# Refining a minibinder against a HIT domain-containing protein

The target is a HIT domain-containing protein from Burkholderiales.

Target sequence: MTMATTGPVPGCPFCEGPGGRIVFEGTKLRVIHAEEAGFPAFYRVIWREHAAEFSDLSAADRVLCMEAVTVVEQCLREHLSPAKINLAALGNMVPHLHWHVIARFAGDTHFPGSVWAPVQREADAAQLAAVAERLPELERAMMARLGTRSF

Starting binder sequence: MELVVKSDFSEEEVERIVELLKEYLKRKYGITDVDEEGYRIKLVGDSEDATLYFQIIKGKDEYYLLLAFLVYRDGDEIVVEAAPP

No affinity measurements support what follows; the structures and binding outcomes are all predictions.

## 1. Y64->R + L65->A

In the starting binder, loop residue Y64 rests against target R21, and L65 in strand 4 touches target E35. The double replacement is computed to be neutral, so the starting design remains the current lead.

R64 forms a salt bridge and a backbone hydrogen bond with target E35, which the smaller A65 still reaches. Meanwhile, the contact with target R21 disappears and binder P85 loses target V94. The gains and losses may simply cancel.

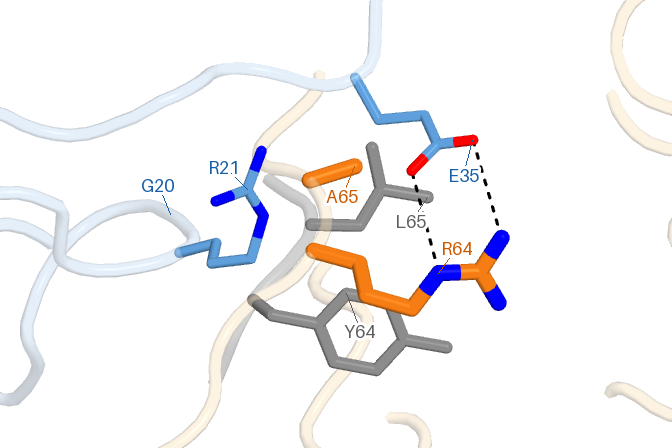
Y64->R + L65->A near target G20, R21 and E35, with old side chains in gray, new ones in orange and target residues in blue. The close-ups each come from a single predicted structure, whose polar contacts are dashed; the text counts only contacts that most of the models share.

## 2. P84->Y

P84, in the binder's C-terminal tail, lies against target L90 and W116. Tyrosine here is computed to be unfavorable, and proline stays.

The mutant cannot be placed reliably on the target, so there are no new contacts to interpret. Plausibly, the compact proline ring suits this hydrophobic patch and stiffens the tail, whereas tyrosine adds bulk and frees the backbone.

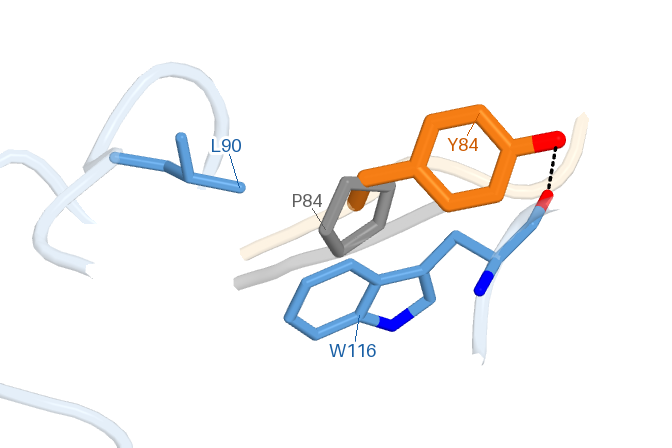
P84->Y beside target L90 and W116.

## 3. P85->I

The binder's last residue, P85, touches target R44, V94 and H100, and its backbone hydrogen-bonds to those of target G91, M93 and V94. The replacement is computed to be favorable, and this mutant becomes the current lead.

I85 nestles against target R44, M93 and V94. Its backbone keeps the bond to target G91 and trades the others for a bond to target H98. A branched aliphatic side chain probably fits the greasy methionine and valine better, and removing the ring may let the chain end settle differently.

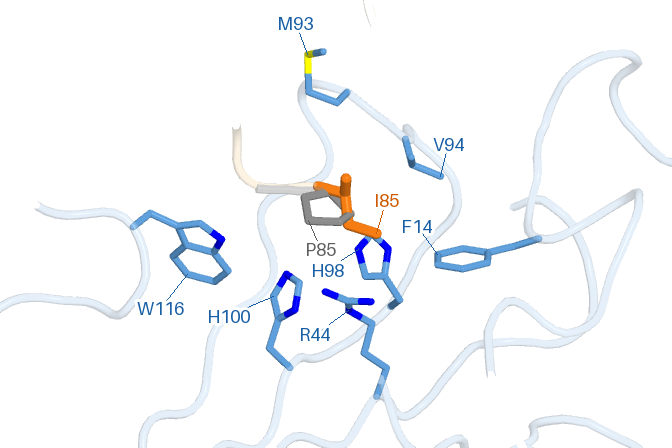
P85->I among target R44, M93, V94, H98 and H100.

## 4. Y64->V

In the current lead, binder loop residue Y64 leans on target P18. Shrinking it to valine is computed to make little difference, and tyrosine is retained.

V64 touches target G20 instead, while binder E62 takes over the contact with target P18. Binder Y29 loses its hydrogen bond to the backbone of target A37. The loop seems able to compensate for the missing aromatic ring.

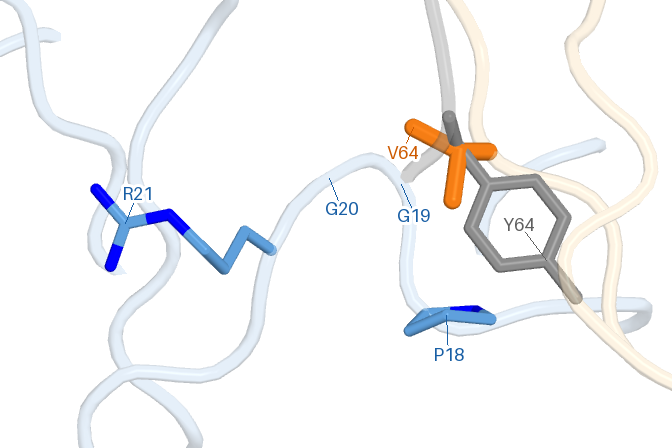
Y64->V alongside target P18, G19, G20 and R21.

## 5. K28->R

K28, in binder helix 1, only grazes target A37. The computed effect of arginine is neutral, leaving the current lead unchanged.

R28 donates a hydrogen bond to the backbone of target A37, but neighboring binder Y29 loses its own bond to that residue. Exchanging donors in this way probably brings no net benefit.

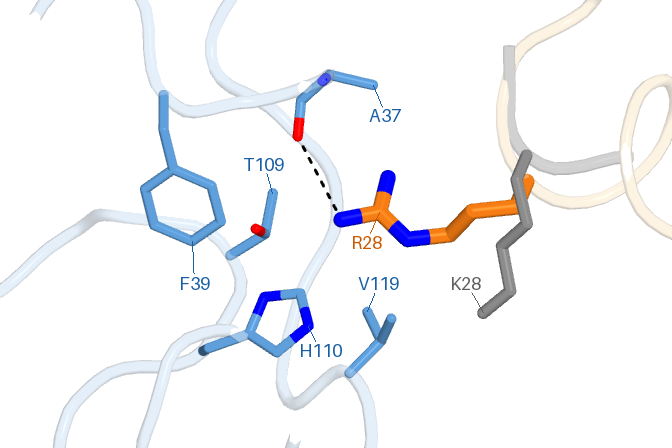
K28->R near target A37, F39 and H110, with the old binder superimposed on the new pose.

## 6. A68->R

A68 in binder strand 4 presents its methyl group to target M93. This mutant is computed to be strongly unfavorable and is dropped.

No trustworthy model of its complex emerges. The likely problem is that a long, charged side chain is poorly accommodated where a small, nonpolar one met the methionine, though size and charge cannot be separated here.

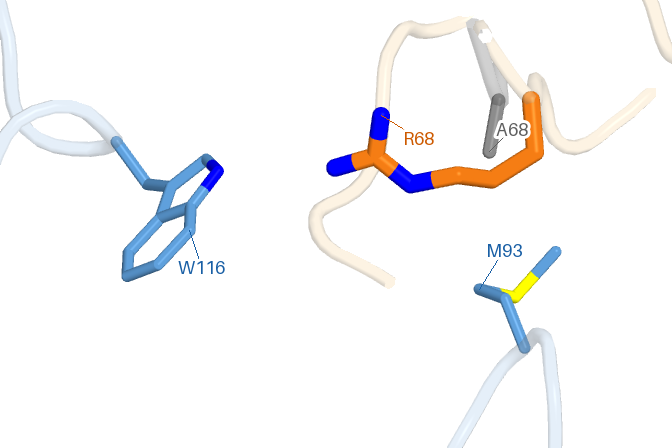
A68->R with target M93 and W116.

## 7. K42->F

From binder strand 2, K42 forms a salt bridge with target E16. Phenylalanine is computed to be neutral and is not adopted.

F42 lies against target G11, and binder R40 now pairs with target E16. That substitute partner may explain why removing the lysine's charge costs so little.

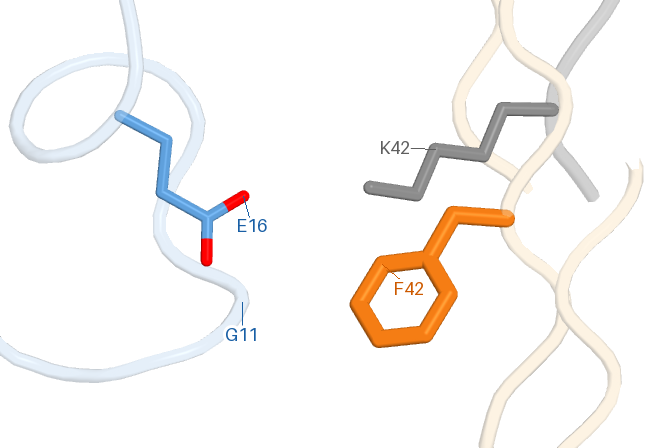
K42->F near target G11 and E16.

## 8. I85->H

Binder I85 touches target R44, M93 and V94, with backbone hydrogen bonds to target G91 and H98. With histidine there, the change is computed to be unfavorable, so isoleucine stays.

H85 keeps most of these contacts and adds a hydrogen bond to target R44, but loses the bond to target G91. Elsewhere, binder R40, K42 and E62 gain contacts, while Y29, L65 and L66 lose interactions with target A37, E35 and P13, respectively. The flat, polar ring may fit less well and shift the whole binder, outweighing its new hydrogen bond.

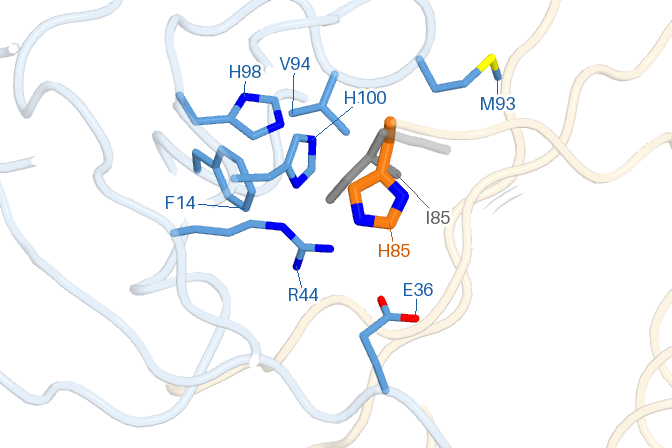
I85->H among target F14, R44, M93, V94 and H98.

## 9. Q55->Y + Y63->R

Q55 in binder strand 3 just brushes target P13, and loop residue Y63 has no consistent partner in the current lead. Together the replacements are computed to be favorable, and both are carried forward.

R63 lies along target E35 and forms a salt bridge with it. Y55 makes no persistent contact in this model, and binder T51 loses its contact with target M93. The new charge pair is the most visible explanation, but this mutant cannot divide the credit between its replacements.

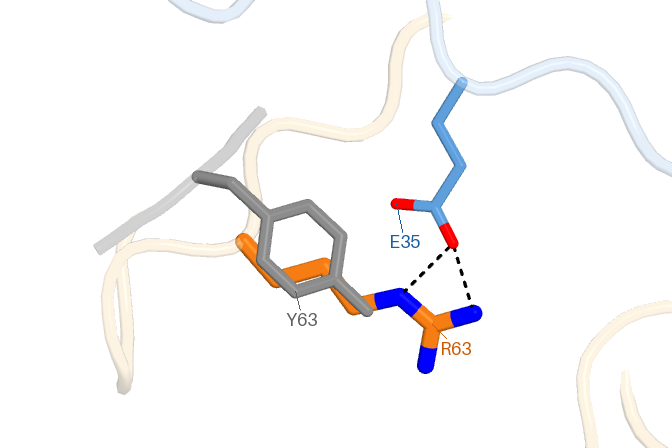
Y63->R next to target E35.

## 10. R63->M

Binder R63 both touches target E35 and pairs with its charge. Replacing it with methionine is computed to be unfavorable, and the current lead keeps arginine.

M63 makes only glancing contact with target R21, and binder Y29 also loses touch with target E35. Methionine is long and flexible but uncharged, which suggests that arginine's positive charge matters at this position.

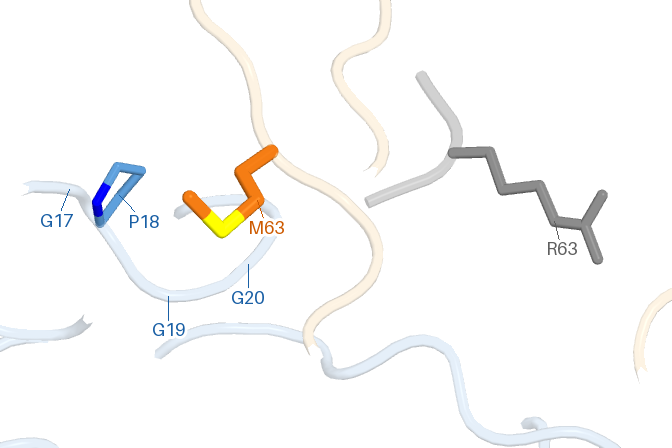
R63->M near target G17, P18, G19 and G20, with the old binder superimposed on the new pose.

## 11. R63->E + A68->L + I85->V

Binder R63 pairs with target E35, and A68 meets target M93. Binder I85 touches target R44 and V94 while its backbone bonds to target G91 and H98. The combination is computed to be highly unfavorable, and none of it is kept.

The mutant's position on the target is too uncertain to assign contacts. Glutamate could repel target E35, leucine could crowd target M93, and valine could underfill the space around the tail. No single replacement can be blamed.

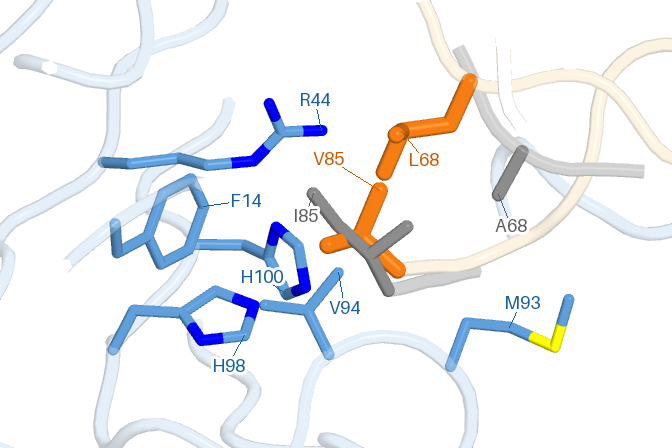
I85->V + A68->L with target F14, R44, M93, V94, H98 and H100.

## 12. K42->R + I56->T + A82->P

In the current lead, neither K42 in strand 2 nor I56 in strand 3 consistently reaches the target, and A82 in strand 5 only skims target W116. This set is computed to be favorable, and all three replacements enter the current lead.

R42 rests on target G11, T56 lightly brushes target G17 and P18, and P82 has no lasting contact. Elsewhere, binder R40 gains a salt bridge with target E16, T51 regains target M93, and Y53 hydrogen-bonds to that methionine's backbone. Binder Y64 loses a contact with target G19. The benefit may come indirectly from better seating of the sheet, but which replacement drives it is unresolved.

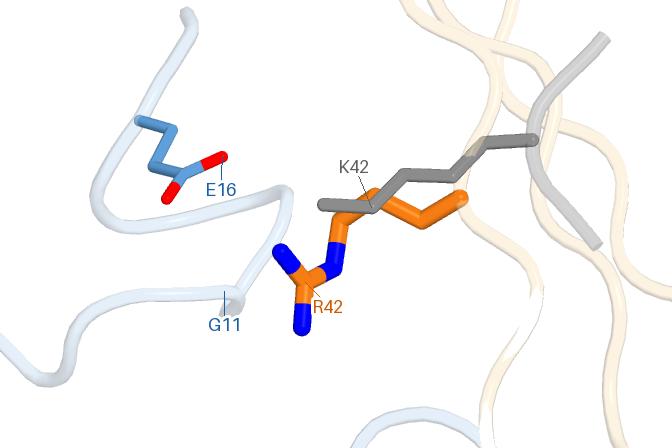
K42->R near target G11 and E16.

## 13. Y29->N + P84->Y + I85->E

Y29 in binder helix 1 covers target E35, E36 and A37 and hydrogen-bonds to the A37 backbone. In the tail, P84 meets target L90 and W116, while I85 touches target F14, R44, M93 and V94 and retains its backbone bonds. Changing all three is computed to be strongly unfavorable, so the current lead stands.

There is no dependable bound structure to inspect. P84->Y is already computed to be unfavorable alone in the starting design. Removing the helix's aromatic contact and putting a charged side chain among hydrophobic neighbors may add to that cost.

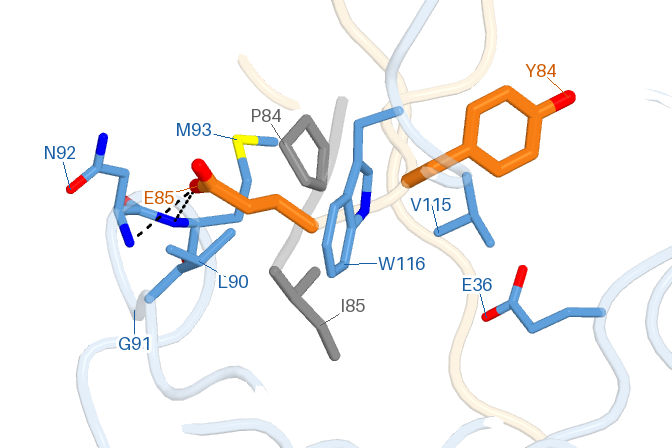
I85->E + P84->Y with target E36, L90, G91, M93 and W116.

## 14. L67->K

L67 in binder strand 4 sits at the fringe of target E35 and E36, scarcely touching them. Lysine is computed to be favorable, making this mutant the current lead.

K67 forms a salt bridge with target E36 and a hydrogen bond to the backbone of target E35. Leucine offers little to an acidic loop, so the gain probably comes from supplying a complementary charge and a hydrogen-bond donor without giving up other contacts.

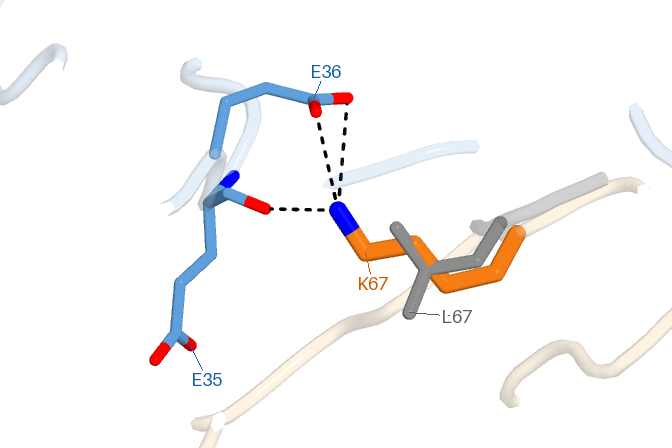
L67->K beside target E35 and E36.

## 15. Y64->W

Binder Y64 now spans target P18, G20 and R21. The larger ring is computed to be neutral, and tyrosine remains.

W64 touches the same target residues. Its extra surface apparently finds nothing more to use, consistent with the tolerance this loop position shows for valine and arginine.

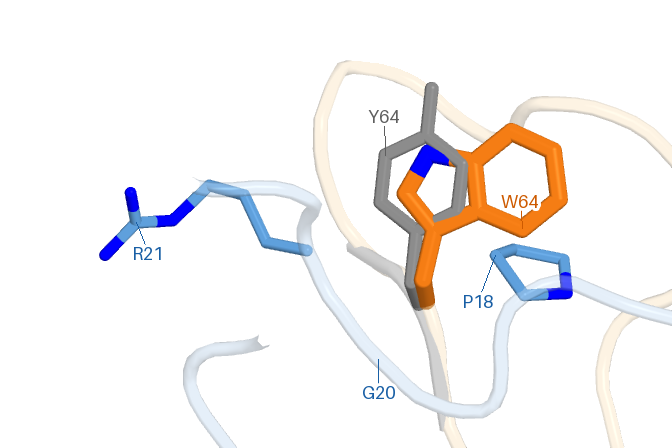
Y64->W alongside target P18, G20 and R21.

## 16. K67->R

Binder K67 pairs with target E36 and hydrogen-bonds to the backbone of target E35. Arginine in its place is computed to be unfavorable, so lysine is kept.

R67 makes the same interactions, and binder K28 even gains a contact with target A37, so the contacts do not explain the result. The broader guanidinium group might fit less comfortably, but that is conjecture.

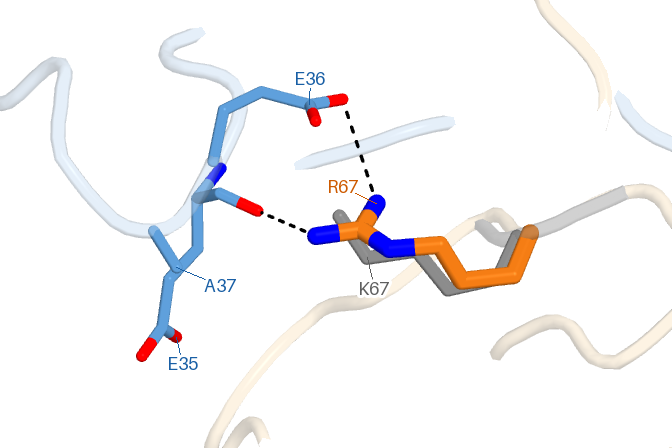
K67->R near target E35, E36 and A37.

## The resulting design

The best design is mutant 14, which carries K42->R + Q55->Y + I56->T + Y63->R + L67->K + A82->P + P85->I. It is computed to be far more favorable than the starting binder, and its interface is predicted with confidence.

Final binder sequence: MELVVKSDFSEEEVERIVELLKEYLKRKYGITDVDEEGYRIRLVGDSEDATLYFYTIKGKDERYLLKAFLVYRDGDEIVVEPAPI

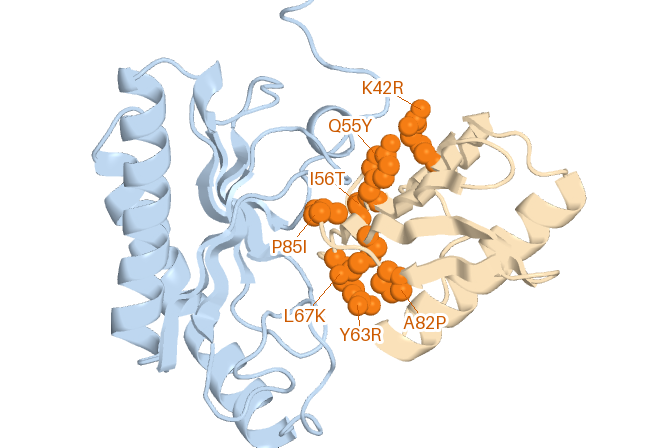
The whole final complex, with the target in pale blue, the binder in pale orange and side chains that differ from the start as orange spheres.

## What this target wants from a binder

The predictions favor close, largely nonpolar contact around target M93, supplied by binder T51, Y53, A68, L70, A83 and I85. Binder Y53 and L66 extend this surface to target P13, with L66 also reaching target F14. Among the residues tried, the preferred ones are a small alanine at binder position 68, proline at 84 against target W116, and aliphatic isoleucine at 85, whose backbone bonds to target G91 and H98.

They also favor positive charge facing the target's glutamates: arginine at binder position 63 for target E35, and specifically lysine at 67 for target E36. Binder Y29 lays an aromatic ring along the same loop. In the final model, binder R40 and Y55 engage target E16, although their individual contributions are untested.

Binder positions 28, 42 and 64 appear tolerant of the replacements tried. The predictions argue against arginine at 68 or 67, tyrosine at 84, histidine at 85 and removal of the positive charge at 63. Glutamate at 63 or 85 is also suspect, though each appears only alongside other replacements.